# A minibinder against a nicotinamide-nucleotide amidohydrolase family protein

Target, from Actinomycetota: MQTAPELINALKQRGETVSTVESLTGGLLCASLTDVAGSSAVVRGGVVAYTIDAKRDVVAVDPALLREHGAVSAQVAVALADRILAIFGSTWALSTTGVAGPATQEGKPVGTVFVGVSGPYSEVLELHLEGDRYDIRQQTCQAAMELLLRALEYEREAVSLE

Starting binder: GKSFNLEKSEDGNTITVTSEDFTIVKDADGNFTFTENESSDNKKEMIREFKEFLSRSSREMARSGLSEAFREVHKEMVREFKEFLQ

A model of the two together, with the target as the first chain:
Amino acid sequence: MQTAPELINALKQRGETVSTVESLTGGLLCASLTDVAGSSAVVRGGVVAYTIDAKRDVVAVDPALLREHGAVSAQVAVALADRILAIFGSTWALSTTGVAGPATQEGKPVGTVFVGVSGPYSEVLELHLEGDRYDIRQQTCQAAMELLLRALEYEREAVSLE
Amino acid sequence: GKSFNLEKSEDGNTITVTSEDFTIVKDADGNFTFTENESSDNKKEMIREFKEFLSRSSREMARSGLSEAFREVHKEMVREFKEFLQ
Repeated sequence: MQTAPELINALKQRGETVSTVESLTGGLLCASLTDVAGSSAVVRGGVVAYTIDAKRDVVAVDPALLREHGAVSAQVAVALADRILAIFGSTWALSTTGVAGPATQEGKPVGTVFVGVSGPYSEVLELHLEGDRYDIRQQTCQAAMELLLRALEYEREAVSLE
Repeated sequence: GKSFNLEKSEDGNTITVTSEDFTIVKDADGNFTFTENESSDNKKEMIREFKEFLSRSSREMARSGLSEAFREVHKEMVREFKEFLQ
């Protein structure tokens, strides 16, 4: 019933891989995935792009997107996932960016989070999470893993139309 | 088939997606109709074309910040396409 083992098993069965790029979650998403024994078969790696400068300089997110939308945005979440997908050459990529608190950021309240998935299917979620900094970061990791699981299910249905 | 074209009706209420092997119409009431184009005789090619459409459409919607608005549309489209192929 644990989400990370379920996701790792699903990726193994498909022969597919995943990479991560994390802001507010600070590496917790990648750590949650790699906690699963055998995850090295499917997890290609991850980058923590914690600051705006790291998003621009390390991940190479288009500076115009960062200026126009800010780091806590659907557009930057997608750009992060797209860049990491290309960097690691994985089948899927997951991104997280948002406001874990206690201070607001970019005029957005604590709990504003964007999670992106890129790959054969792409999507971004906007979330409004409750709780303290720890709660928000944990809920974000859970939502990211669930998003990829749903993306796998959509793509499986299309593939199995034979 | 390697391409598809997306058109909205002049009033914006109908969306038509045309590929080499099939046509999808979403009408004003939200109903989908899938039609096999006359020369299509290969379900594997139609599946490939539909998967390419979903991949490109979902990416475009995500880049535009519109994933939430189209999530249910994409889910329904997969379901209807699966029924169409049976």

The site ran along target Gly119 to Leu125, flanked by acidic Asp82 and the C-terminal stretch from Tyr154 to Glu162. Two binder helices faced it. All structures and binding effects described here were computed, not measured. Every substitution was made in the binder, on the parent sequence, meaning the best design up to that point.

## The two helices and the strands behind them

The first variant changed lysine 51 to leucine, serine 67 to leucine and arginine 71 to isoleucine. Lys51 had rested on target Ala158 and Val159, Ser67 had hydrogen-bonded to the target's Val124 backbone, and Arg71 had paired with target Glu123. Predicted binding deteriorated sharply, and the parent stayed. No reliable pose emerged, plausibly because hydrophobic side chains could replace neither polar bond.

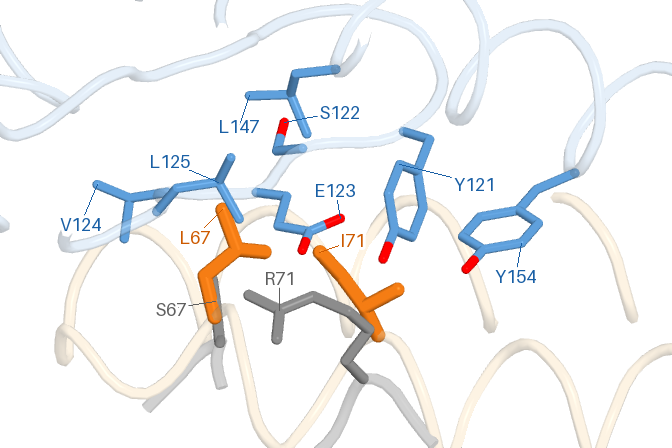
Serine 67 to leucine and arginine 71 to isoleucine, overlaid on the earlier pose near target Glu123 and Val124, with old side chains gray, new ones orange and target residues blue. The close-ups each come from a single predicted structure, whose polar contacts are dashed; some don't hold up in repeat predictions, and the text doesn't count them.

Serine 55 to threonine came with arginine 56 to glutamate. Ser55 had packed against target Pro120 and hydrogen-bonded to its backbone, while Arg56 had no steady contact. Affinity was predicted to increase, and this became the parent sequence. Thr55 kept both interactions, Lys51 gained a salt bridge to target Glu162, and His74 reached target Tyr154. Either substitution may have settled the helices into place.

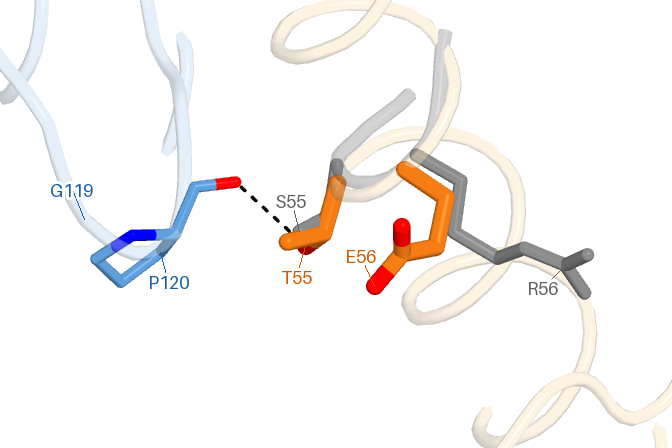
Serine 55 to threonine and arginine 56 to glutamate, with target Gly119 and Pro120.

Threonine 23 to glutamate, isoleucine 24 to alanine and glutamate 36 to valine altered strand residues without steady target contacts. The computed call was favorable, and all three were carried forward. The new residues also stayed off the target, but Phe70 now met target Tyr121, suggesting an indirect effect through the fold.

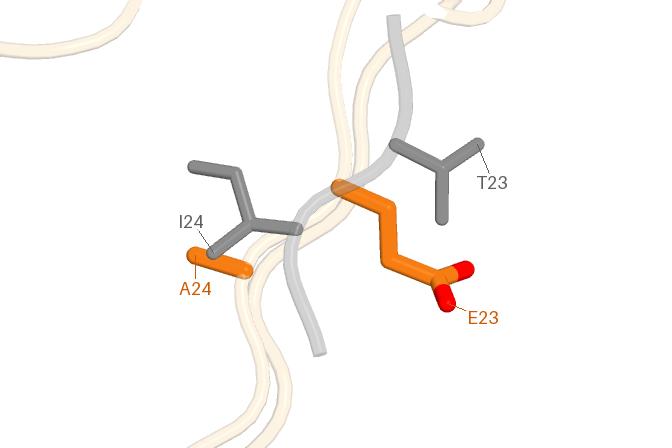
Threonine 23 to glutamate and isoleucine 24 to alanine, with the old binder overlaid on the new pose and no target residue nearby.

Asparagine 13 to serine, threonine 14 to alanine and alanine 69 to isoleucine involved loop and second-helix positions that had not engaged the target. Modelled binding was maintained, and the parent was kept. The replacements formed no steady contacts either.

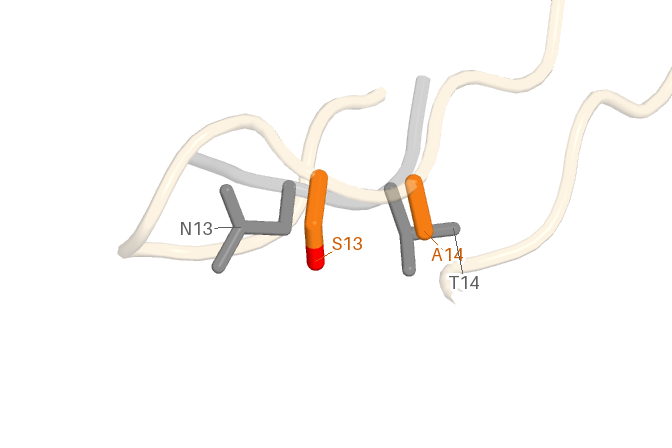
Asparagine 13 to serine and threonine 14 to alanine, with no target residue nearby.

## The contacts along target Pro120 to Val124

Serine 67 to phenylalanine was combined with histidine 74 to asparagine. Ser67 had sat against target Glu123 and the Val124 backbone, and His74 against target Tyr154. Predicted binding deteriorated greatly, and both were dropped. No dependable pose remained. Phenylalanine probably crowded the target strand while lacking serine's hydroxyl, though losing the ring at 74 may also have mattered.

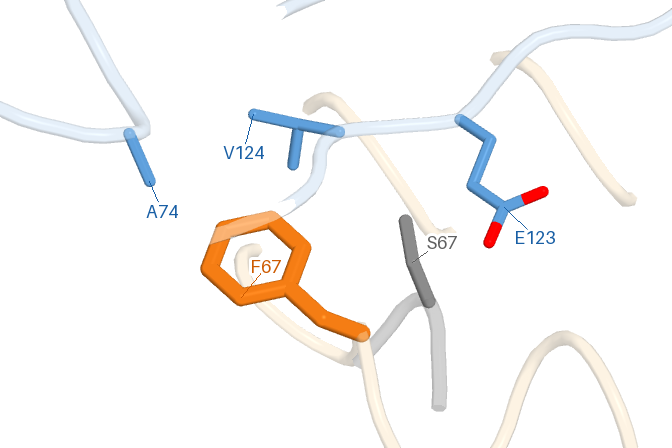
Serine 67 to phenylalanine beside target Ala74, Glu123 and Val124.

Another variant changed alanine 62 to glycine and arginine 63 to tyrosine. Ala62 had lain on target Ser122 and Glu123, and Arg63 had formed a salt bridge with target Asp82. Affinity was expected to decrease, so the parent stood. The binder shifted: Tyr63 lay on target Ala74 and Gln75, Gly62 only grazed the surface, and Thr55 lost its hydrogen bond. The contacts gained apparently did not repay the lost anchors.

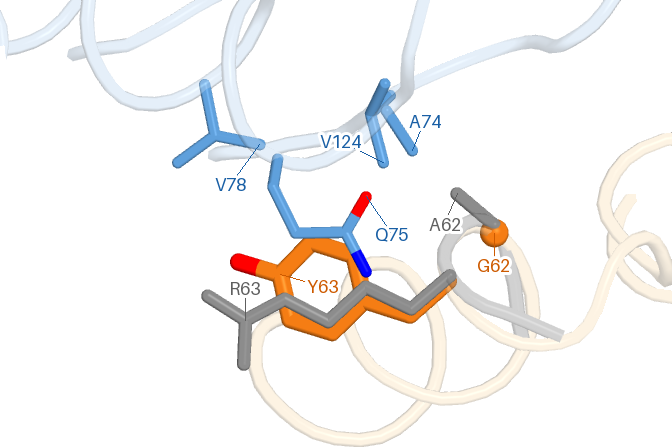
Arginine 63 to tyrosine and alanine 62 to glycine near target Ala74, Gln75 and Val78, with the old binder overlaid on the new pose.

Valine 25 to threonine, valine 36 to glutamate and threonine 55 to serine were tested together. Only Thr55 had touched the target, at Pro120. The prediction was strongly unfavorable, and none was kept. Ser55 still bonded to that residue's backbone and added a bond to target Gly119, so the contacts did not explain the loss. More polar strand residues may have weakened the fold.

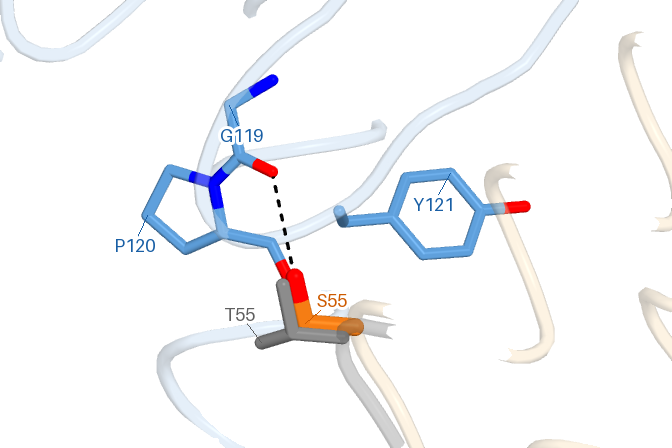
Threonine 55 to serine beside target Gly119, Pro120 and Tyr121.

## The charged contacts

Lysine 51 to arginine accompanied arginine 59 to tyrosine and leucine 85 to tyrosine. Lys51 had engaged target Ala158 and Glu162, Arg59 had brushed target Asp82 and Ser122, and Leu85 had grazed target Leu161. Modelled binding was reduced, leaving the parent in place. Arg51 paired with target Glu155 instead, and Tyr85 made no steady contact. Tyr59 lay against target Asp82, which lost its salt bridge with Arg63, a plausible cost.

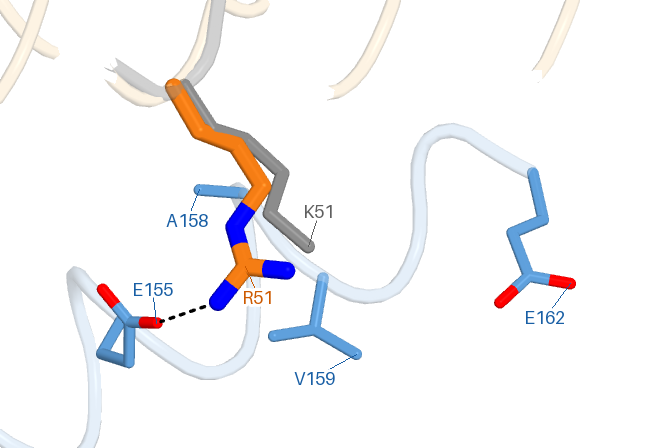
Lysine 51 to arginine among target Glu155, Ala158, Val159 and Glu162.

Arginine 59 to glutamate was paired with arginine 71 to histidine. The former had lightly touched target Asp82 and Ser122, and the latter had paired with target Glu123. Computed binding deteriorated markedly, and the variant was set aside. His71 hydrogen-bonded to target Tyr121, Glu123 and Tyr154, but the salt bridge was gone, and Glu59 hardly met the target. Trading positive charge for negative probably suited this acidic surface poorly.

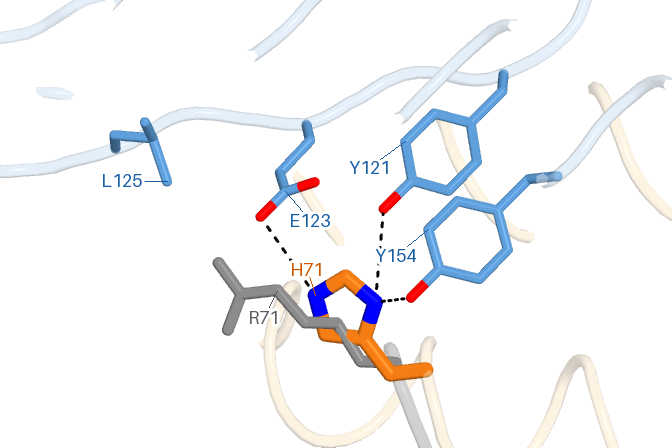
Arginine 71 to histidine among target Tyr121, Glu123 and Tyr154.

Threonine 55 to valine and arginine 71 to lysine changed the partners of target Pro120 and Glu123, respectively. Affinity was predicted to fall, and the parent remained. Val55 kept the packing but had no hydroxyl for the backbone bond. Lys71 kept the salt bridge but came close to the target's like-charged Arg150. Either could account for the decline.

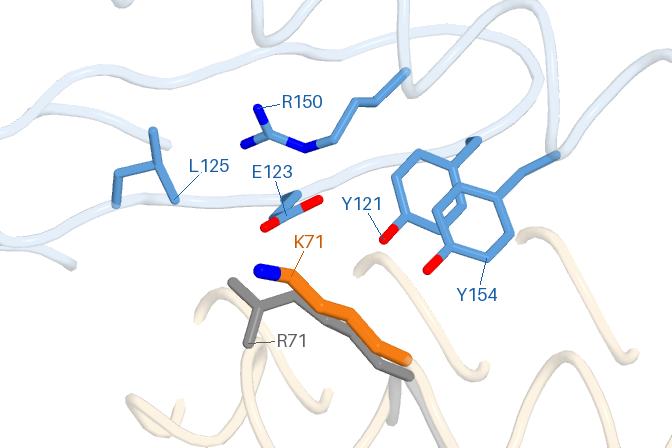
Arginine 71 to lysine near target Glu123, Arg150 and Tyr154.

Alanine 62 to proline, arginine 63 to phenylalanine and phenylalanine 70 to lysine came next. The old residues had contacted target Ser122 and Glu123, Asp82, and Tyr121, respectively. The computed verdict was strongly unfavorable, and all were discarded. The binder could not be placed with confidence. Proline likely disrupted the first helix, and phenylalanine could not pair with a carboxylate.

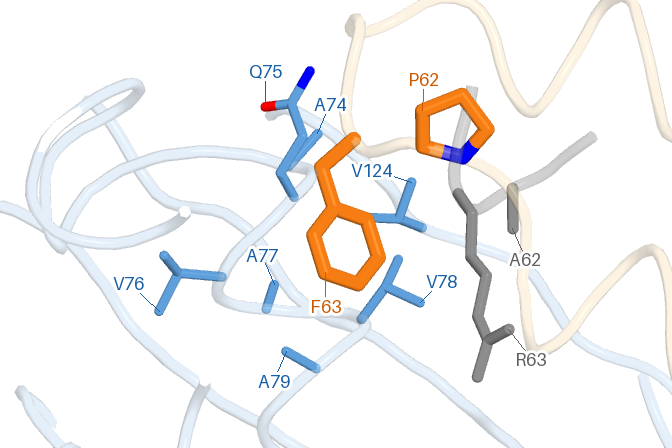
Arginine 63 to phenylalanine and alanine 62 to proline, overlaid on the earlier pose near target Gln75, Val78 and Val124.

## Around target Tyr121 and Tyr154

Threonine 55 to serine returned alongside serine 64 to glutamine and phenylalanine 70 to glycine. Thr55 had bonded to target Pro120, Ser64 had no steady partner, and Phe70 had leaned on target Tyr121. Predicted binding held about level, and the parent was retained. Ser55 bonded to the target's Gly119 backbone instead, while Gln64 and Gly70 made no steady contact. The ring at 70 seemed dispensable, although new contacts from Arg59 and His74 may have compensated.

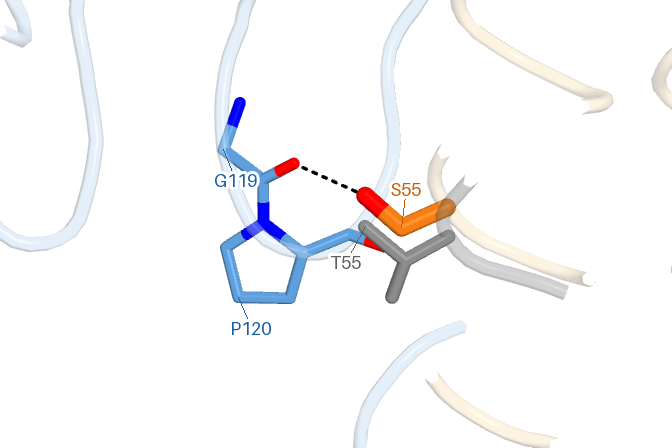
Threonine 55 to serine beside target Gly119 and Pro120.

Phenylalanine 70 to glycine was then combined with threonine 18 to serine. Phe70 had touched target Tyr121, whereas Thr18 lay in a strand off the interface. Predicted binding improved, making this the parent sequence. Neither new residue engaged the target, and Lys51 and Ser67 each lost some packing, so the contacts left the gain unexplained.

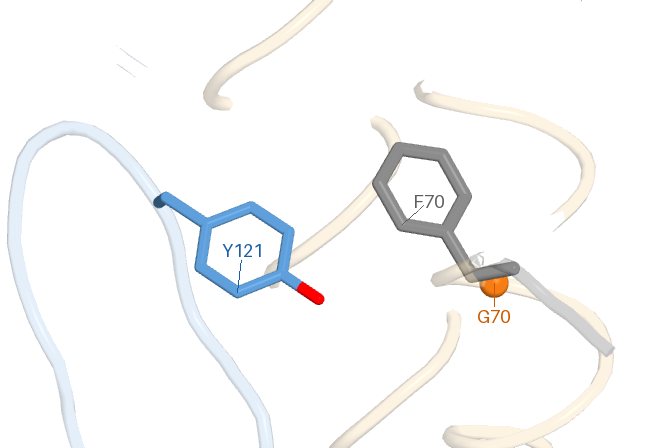
Phenylalanine 70 to glycine beside target Tyr121.

Threonine 16 to lysine, alanine 69 to isoleucine and histidine 74 to tyrosine followed. Only His74 had contacted the target, at Tyr121 and Tyr154. Affinity was expected to rise, and all three were adopted. Tyr74 packed against the same two tyrosines, and binder Val78 gained contact with target Ala158. The larger ring may have fitted this aromatic patch better, though its contribution was not isolated.

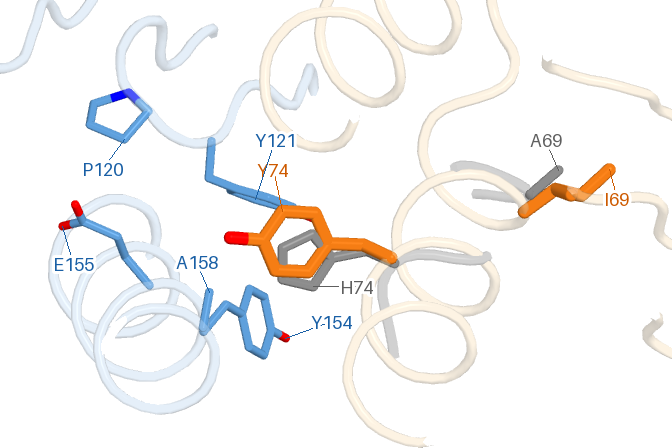
Histidine 74 to tyrosine and alanine 69 to isoleucine, with target Tyr121, Tyr154 and Ala158.

Serine 67 to proline was joined with tyrosine 74 to methionine. Ser67 had bonded to the target's Val124 backbone, and Tyr74 had packed on target Tyr121 and Tyr154. The prediction was strongly unfavorable, and the parent stayed. No trustworthy pose was found, perhaps because proline could not donate the hydrogen bond and methionine offered no ring.

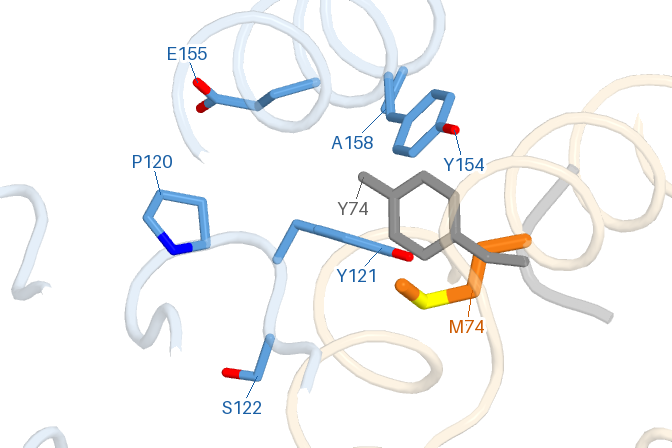
Tyrosine 74 to methionine, overlaid on the earlier pose near target Tyr121 and Tyr154.

## The interface as a whole

The best design was the variant that introduced Lys16, Ile69 and Tyr74. It had a confidently modelled interface and far better predicted binding than the start.

Final binder: GKSFNLEKSEDGNTIKVSSEDFEAVKDADGNFTFTVNESSDNKKEMIREFKEFLTESSREMARSGLSEIGREVYKEMVREFKEFLQ

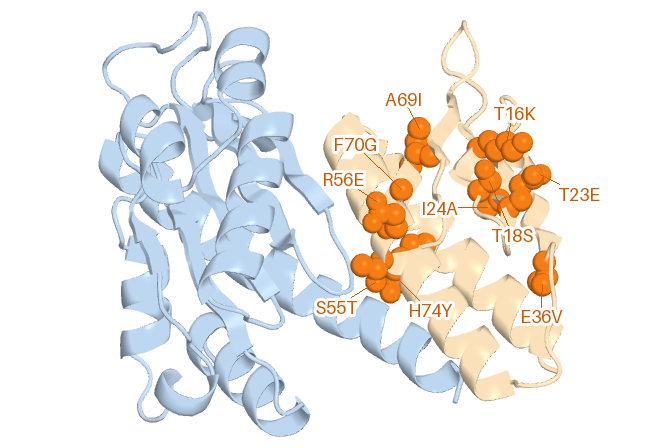
The final complex, with the target pale blue, the binder pale orange and side chains that differ from the start as orange spheres.

Because substitutions always came in groups, preferences at single positions remained inferences. The predictions favored small hydroxyl side chains along the target's exposed backbone: binder Thr55 at Pro120, Ser58 at Ser122 and Ser67 at Val124, with Ala62 close against Glu123. They favored positive charge opposite the target's acids, with binder Arg59 and Arg63 at Asp82, Arg71 at Glu123 and Lys51 at Glu162. An aromatic residue at 74, best tyrosine, suited target Tyr121 and Tyr154, while binder Ile47, Phe50 and Phe81 covered target Leu161. Position 70 needed no ring.

The predictions argued against bulk or proline at 67, glycine or proline at 62, losing the hydroxyl at 55 or the ring at 74, and replacing the arginines at 59, 63 or 71, even where the replacement made new contacts.